A binder for this site on the fibronectin type-III domain-containing subtilisin-like protease from Musa faces a mixed chemical problem. Phenylalanine, proline and leucine side chains offer nonpolar surface to cover, but they lie among serines, an asparagine and charged groups that need polar partners or access to water. The binder here was a nanobody, and its residues are numbered sequentially along the chain rather than by an antibody convention. Every structure and outcome described here was computed, and none was measured.

Target sequence: LYHLNLPSISIPDLKKTPLTVQRTVTNVGDTDSIYKAMGESPPGVNMVVEPSLLQFNASTMTHTFAVTFTPLQMVQGDFNFGSLTWIDDGKHAVRIPIAVRVIMHDFFSDTS

Starting nanobody sequence: EVQLVESGGGLVQAGGSLRLSCVASGITIYDALMAWYRQPPGNERDWVATIARRRTAYADSVKGRFTVSRDNAKNTLYLQMNSLEPEDTATYYCWDMLRRIWGQGTLVTVSS

Modelled complex:
Amino acid sequence: LYHLNLPSISIPDLKKTPLTVQRTVTNVGDTDSIYKAMGESPPGVNMVVEPSLLQFNASTMTHTFAVTFTPLQMVQGDFNFGSLTWIDDGKHAVRIPIAVRVIMHDFFSDTS
Amino acid sequence: EVQLVESGGGLVQAGGSLRLSCVASGITIYDALMAWYRQPPGNERDWVATIARRRTAYADSVKGRFTVSRDNAKNTLYLQMNSLEPEDTATYYCWDMLRRIWGQGTLVTVSS
């Protein structure tokens, strides 16, 4: 399982509203397989993956999934790192590294 | 106009060391979110390491043996690889995570 143009997910400007990105993956391994999502959210960010299960067969070799990022605290920082791993019953794992940077320009930046 | 050019690959014996370089043009490496990936023969492209301005992250398989760094004056990203194992044999690519641009790759072969 992989897609050549999608080795990572990076969000350089996560603001207070949730952000959803969509990604498409194509199965290049075993024809019949079921991949389950395992997420490690970046610190300070909630990450939700939908759907959390991808079933591939001869008729369906490509799936689209969505990842929604919501900041848990509005803390200005550099990139924080997480990951999304698609796992096929212990046989294959595809890890997608994730980098998210929260931007606070619309929040109070100083004590005033 | 952005280009990434890897170099430094070659043949090395197990236990040896090698430093890969990725020279960037059209971007400033200091401000970039960069990564190293590798593709073993006949296998998928795997994440190796990510570097942001103040953070680095490594795949478990290389942690403690590989170090990612950069030289801002030379606009160059490095991957120092120590204690090399035959399983590290792969074509190594640098990746601009934000711009989604690959380099051409450099082959590393580790013999036993």
């Amino acid at each position: 399982l992989y897609h050549l143009n999608l080795p990572s997910i990076s969000i350089p400007d996560l603001k207070k509203t949730p952000l959803t990105v969509q990604r498409t993956v194509t199965n290049v391994g075993d024809t019949d397989s079921i991949y389950k999502a395992m997420g490690e959210s970046p610190p300070g960010v909630n990450m939700v993956v939908e759907p959390s299960l991808l079933q591939f067969n001869a008729s369906t070799m490509t799936h689209t999934f969505a990842v929604t990022f919501t900041p848990l605290q509005m803390v200005q920082g550099d990139f924080n790192f997480g990951s999304l791993t698609w796992i096929d019953d212990g046989k294959h794992a595809v890890r997608i590294p994730i980098a998210v940077r929260v931007i606070m320009h619309d929040f109070f930046s100083d004590t005033s | 106009e952005v280009q990434l050019v890897e170099s430094g690959g070659g043949l090395v014996q197990a236990g040896g060391s090698l430093r890969l370089s990725c020279v960037a043009s059209g971007i400033t490496i200091y401000d970039a979110l960069m990564a190293w990936y590798r593709q073993p023969p006949g296998n998928e492209r795997d994440w190796v390491a990510t570097i942001a301005r103040r953070r680095t992250a490594y795949a478990d398989s290389v942690k403690g043996r590989f170090t990612v760094s950069r030289d801002n004056a030379k606009n160059t990203l490095y991957l120092q690889m120590n204690s090399l194992e035959p399983e590290d044999t792969a074509t190594y690519y640098c990746w601009d995570m934000l711009r989604r641009i690959w380099g051409q790759g450099t082959l590393v072969t580790v013999s036993s």

The first variant combined L33K and R100K. The binder's Leu33, in CDR1, rested against target Phe79 and Ala99, while its Arg100, in CDR3, touched target Leu6 and lay near the like charge of target Arg23. Predicted affinity decreased sharply, and the complex could not be modelled with confidence. Placing a charged amine on a nonpolar patch seemed the likelier cause, since the other mutation kept its charge, but the two were not separated.

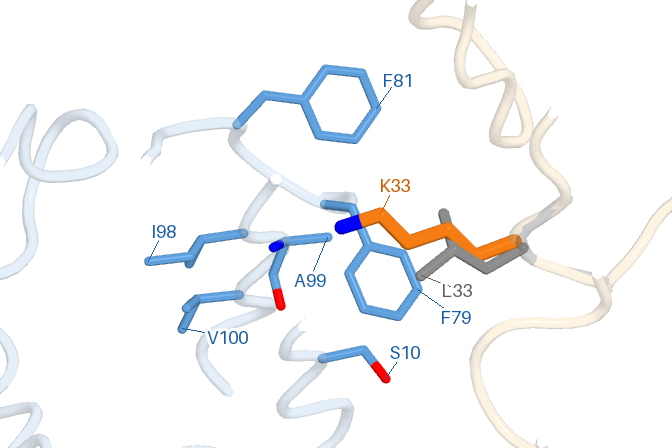
L33K laid onto the earlier pose near target Phe79, Phe81 and Ala99, with the old side chain gray, the new one orange and target residues blue. Dashes in these pictures mark polar contacts in a single prediction; a bond that most other predictions lack is treated as absent in the text.

Next came T50D, in CDR2, where the binder's threonine lay against target Phe81. The modelled interface deteriorated badly, leaving no reliable pose. Aspartate lacks the methyl group of threonine and is costly to strip of water, so it probably made a poor neighbour for the ring at this position.

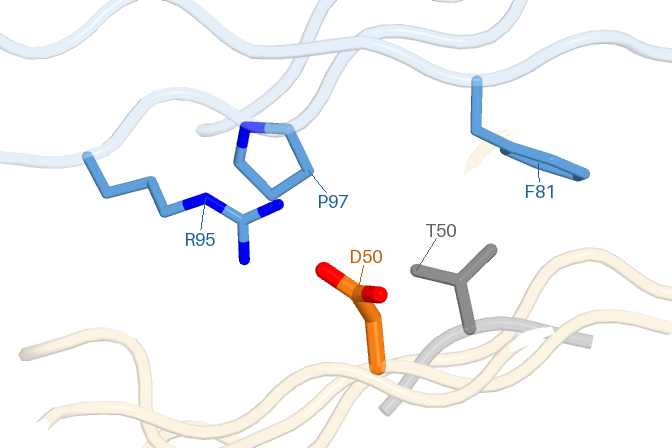
T50D with target Phe81, Arg95 and Pro97.

L33S replaced the binder leucine touching target Phe79 and Ala99 with a small polar residue. It was predicted to weaken binding greatly, and no dependable arrangement of the chains emerged. Serine adds neither charge nor bulk, which suggested that losing the leucine's nonpolar surface was enough to do the damage.

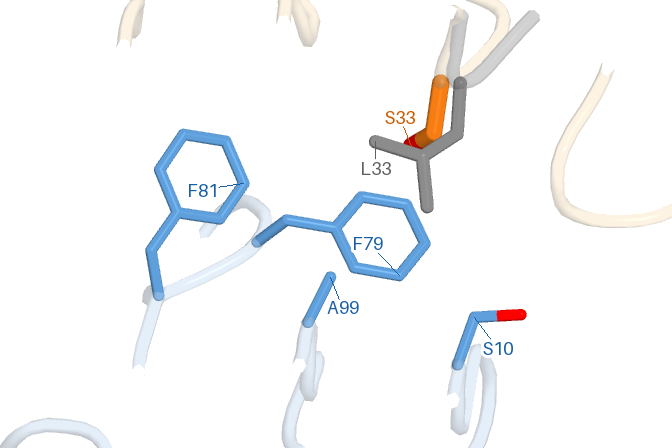
L33S superimposed on the earlier pose, beside target Phe79, Phe81 and Ala99.

R53Y changed a CDR2 arginine that only grazed target Asp78. Predicted affinity fell steeply, and the nanobody's placement became uncertain. So slight a contact did not explain the loss. The arginine may have supplied longer-range attraction to the aspartate or helped to shape its own loop.

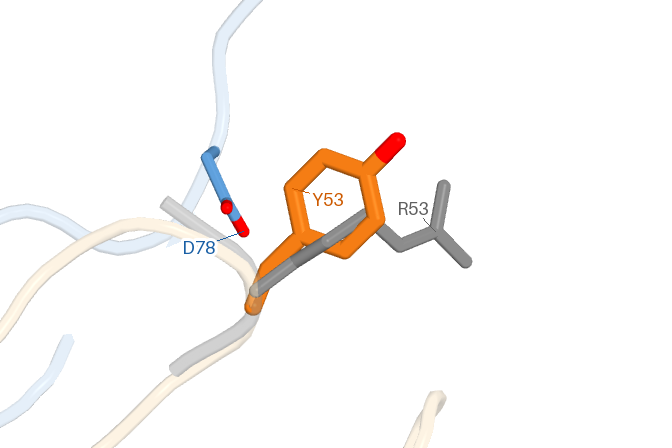
R53Y laid onto the earlier pose near target Asp78.

L98G and R100D were then tried together in CDR3. The binder's Leu98 packed against target Pro12 and Phe79, and its Arg100 against target Leu6. The modelled interface deteriorated severely, with no trustworthy pose. Glycine removes a nonpolar side chain and loosens the backbone, either of which could account for this, but the effect of the aspartate remained unknown.

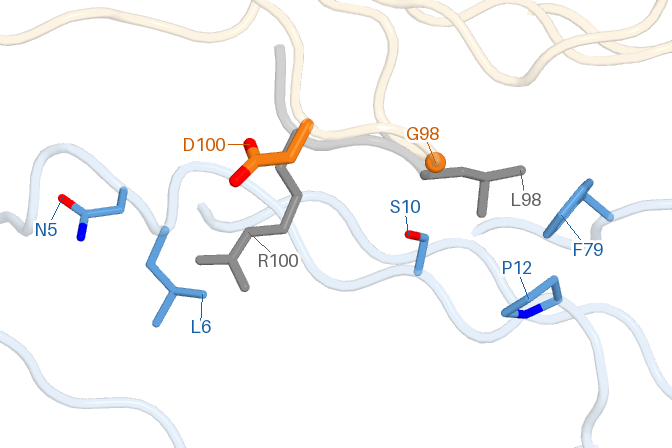
L98G and R100D overlaid on the earlier pose, with target Leu6, Pro12 and Phe79.

Another variant paired A52L with R53H in CDR2. The binder's Ala52 sat against target Phe79 and Phe81, and its Arg53 brushed target Asp78. The pair was predicted to weaken binding substantially, and the model settled on no convincing complex. Leucine may have been too large for the space by the rings, although losing Arg53, already costly in R53Y, was also a plausible cause.

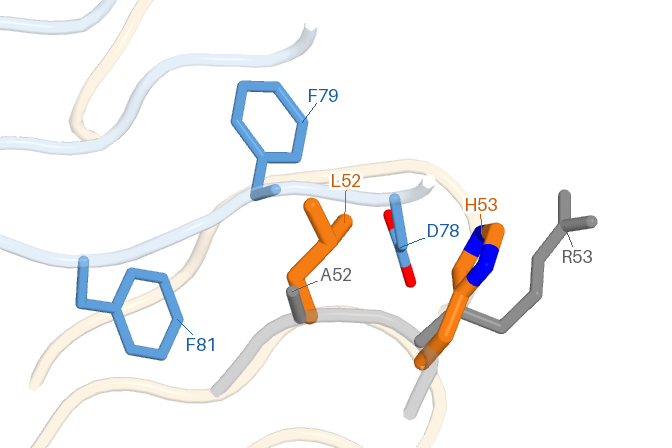
A52L and R53H laid onto the earlier pose, with target Asp78, Phe79 and Phe81.

W95N and L98Y both altered CDR3. The binder's Trp95 packed on target Pro7 and hydrogen-bonded to target Ser8, while its Leu98 covered target Pro12 and Phe79. Predicted affinity again decreased by a wide margin, and no pose was credible. Asparagine can form hydrogen bonds but cannot replace a broad indole face against proline. This variant alone could not divide the loss between that change and the tyrosine.

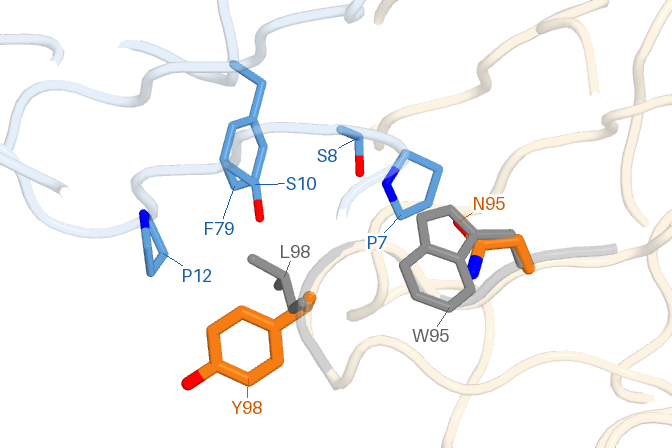
W95N and L98Y placed on the earlier pose, with target Pro7, Ser8, Pro12 and Phe79.

R55S shortened a well-connected CDR2 residue. The binder's Arg55 hydrogen-bonded to target Asn80 and the backbone of target Phe79, and packed against Asn80 and Phe81. Predicted affinity was essentially unchanged, so the starting sequence remained the best design so far. Serine kept the bond to the Phe79 backbone and the Phe81 contact but lost Asn80, while the binder's Arg53 gained a backbone hydrogen bond to target Asp78. Either the Asn80 contacts contributed little or the new bond made up for them.

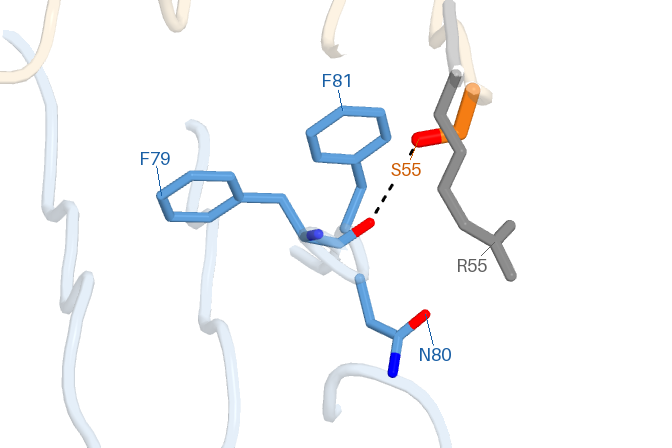
R55S with target Phe79, Asn80 and Phe81.

A57L enlarged a CDR2 alanine that touched target Phe81. The modelled interface deteriorated markedly. Leucine still reached Phe81, and the binder's Arg55 stopped packing against target Asn80. That loss was a weak explanation, because R55S had given up the same contact without penalty. A branched nonpolar side chain may simply have fitted poorly at a spot near target Arg95.

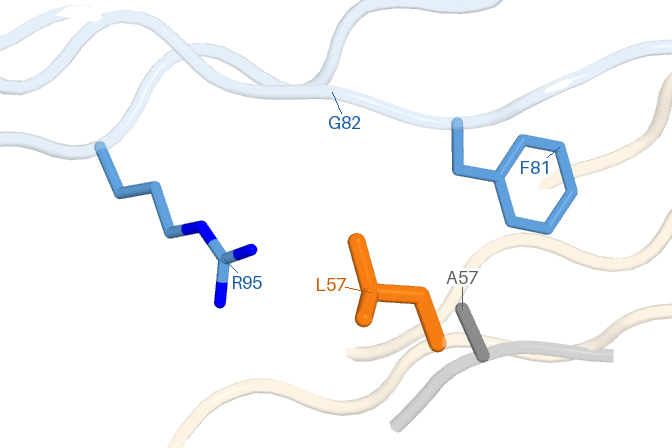
A57L with target Phe81, Gly82 and Arg95.

The following variant combined R55K and A57D, changing the binder arginine that engaged target Phe79, Asn80 and Phe81 and the alanine that touched Phe81. Predicted affinity increased, and this became the best design so far, with both mutations carried forward. Lys55 kept a hydrogen bond to Asn80 and contact with Phe81, but lost the Phe79 backbone bond and the packing on Asn80. Asp57 still touched Phe81 and formed a salt bridge with target Arg95. That pairing could explain why aspartate suited a position where leucine had not, though neither mutation was tested alone.

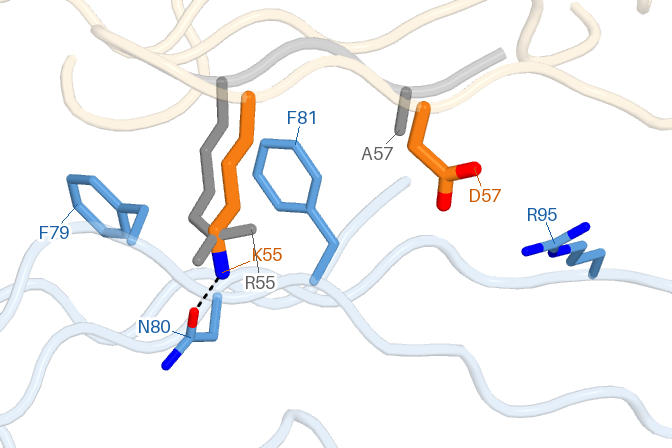
R55K and A57D with target Phe79, Asn80, Phe81 and Arg95.

On that background, R100E reversed the charge of the binder residue lying against target Leu6. The modelled interface improved, and the mutation was kept in the new best design so far. Glu100 packed on Leu6 as the arginine had and showed no new salt bridge. The gain was probably electrostatic, since Arg100 had been close to target Arg23 in the starting model and an acid would be more comfortable there. It also hinted that the earlier L98G and R100D variant had suffered mainly from its glycine.

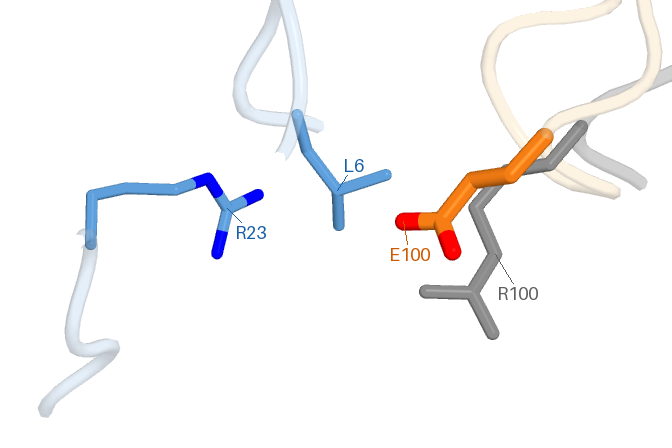
R100E with target Leu6 and Arg23.

Y30S removed an aromatic ring from CDR1, at a binder position with no consistent target contact. Predicted affinity stayed about level, and the mutation was not retained. Serine made no lasting contact either, as expected of a position outside the interface.

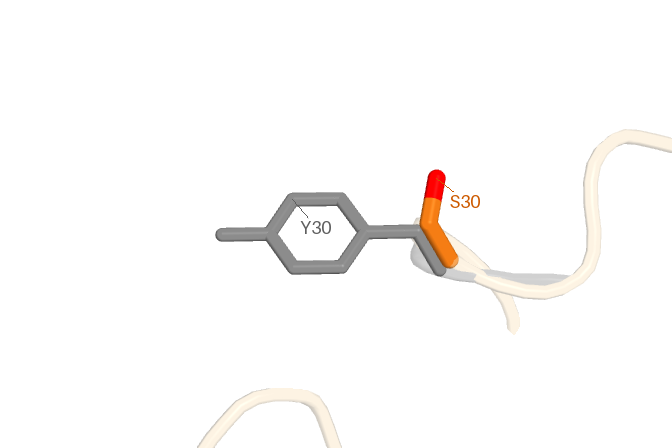
Y30S, with no target residue close enough to be drawn.

L98Y was then tested alone on the best design so far, replacing the binder leucine that spanned target Pro12 and Phe79. It was predicted to weaken binding considerably. Tyrosine held on to Pro12 but lost Phe79, and the binder's Met97 picked up contact with target Ile98, which evidently did not compensate. Either the shape of the ring or its hydroxyl could have been responsible.

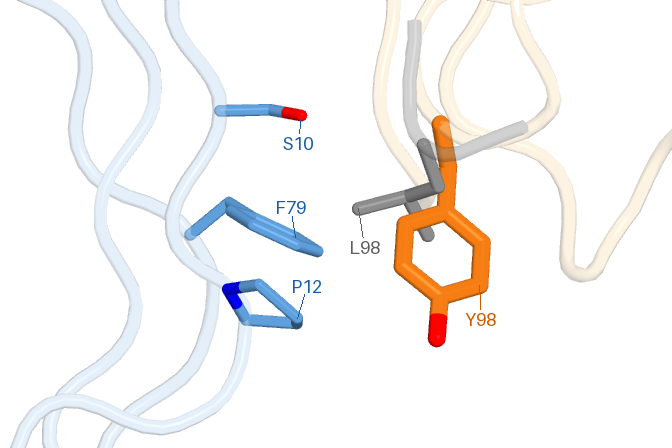
L98Y with target Ser10, Pro12 and Phe79.

L98F put a ring without a hydroxyl in place of the same leucine against target Pro12 and Phe79. A large decrease in predicted affinity followed. Phenylalanine likewise kept only Pro12, while the binder's Met97 gained contact with target Pro97 and Ile98. The shared pattern pointed to shape rather than polarity: a flat, rigid ring apparently could not meet both partners as the branched leucine did.

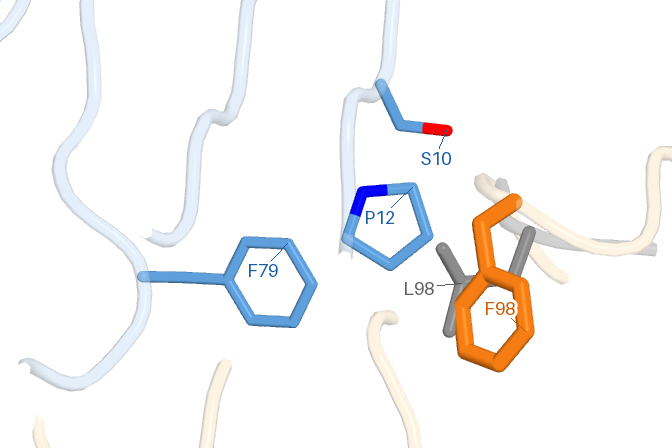
L98F with target Ser10, Pro12 and Phe79.

L33Q was combined with L98Y, changing the binder's Leu33, against target Phe79 and Ala99, and its Leu98, against target Pro12 and Phe79. The modelled interface deteriorated drastically, and no reliable complex was obtained. L98Y alone had been damaging but had still yielded a pose, so a polar amide at position 33 probably added to the harm, in line with the serine and lysine variants.

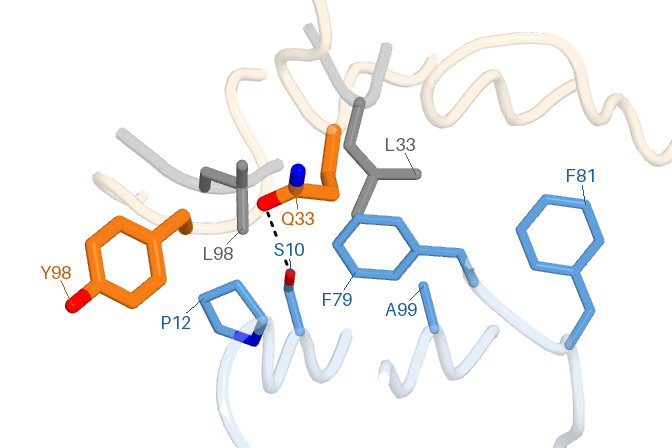
L33Q and L98Y laid onto the earlier pose, with target Pro12, Phe79 and Ala99.

I51F enlarged a CDR2 residue of the binder that had only marginal contact with target Phe81. The modelled interface was no better or worse to any clear degree, and the mutation was not kept. Phenylalanine was just as peripheral to Phe81, so its extra nonpolar surface seemed to go unused.

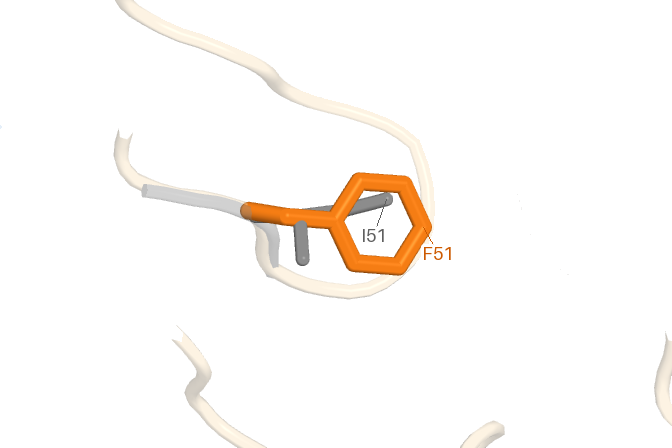
I51F, with no target residue near enough to be drawn.

The best design overall carried R55K, A57D and R100E. It was predicted to bind more strongly than the starting nanobody, although confidence in its modelled interface was only moderate. In this model the binder's Arg54 formed a salt bridge with target Asp78, while Asp57 packed on target Phe81 without the earlier bridge to target Arg95, leaving that explanation tentative.

Final nanobody sequence: EVQLVESGGGLVQAGGSLRLSCVASGITIYDALMAWYRQPPGNERDWVATIARRKTDYADSVKGRFTVSRDNAKNTLYLQMNSLEPEDTATYYCWDMLREIWGQGTLVTVSS

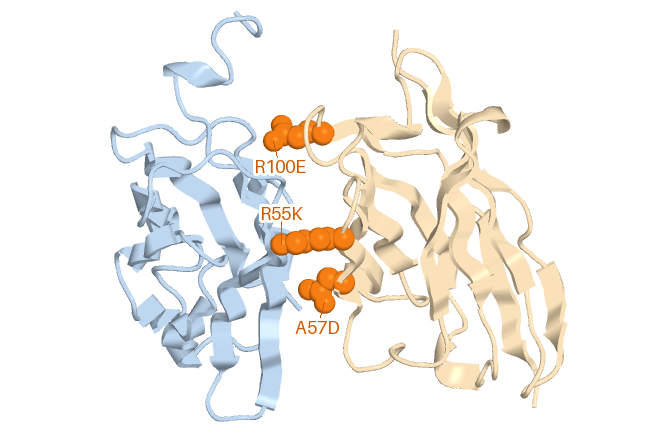
The whole final complex, with the target pale blue, the binder pale orange and the side chains that differ from the start as orange spheres.

Taken together, the predictions favored closely fitted nonpolar cover for target Phe79 and Phe81. That meant leucine at binder position 33 against Phe79 and Ala99, leucine at 98 between Pro12 and Phe79, and the small, uncharged Thr50 and Ala52 against Phe81. They also supported keeping Arg53 near target Asp78, and Trp95 on target Pro7 and Ser8, although Ala52 and Trp95 were only changed alongside other residues. The binder's framework residues Tyr37 and Trp102 on target Pro7, Trp47 on target Arg95 and Pro97, and Glu44 on target Tyr2 also belonged to the interface, as did its Met97 on target Ser10, but none was varied.

Around that core, the predictions favored acids near the target's arginines: glutamate at binder position 100 and, less certainly, aspartate at 57 together with lysine at 55. Position 55 also accepted serine, and the changes at 30 and 51 made little difference. The choices to avoid, by these models, were polar or charged residues at 33, aspartate at 50, tyrosine at 53, leucine at 57, and aromatic rings or probably glycine at 98.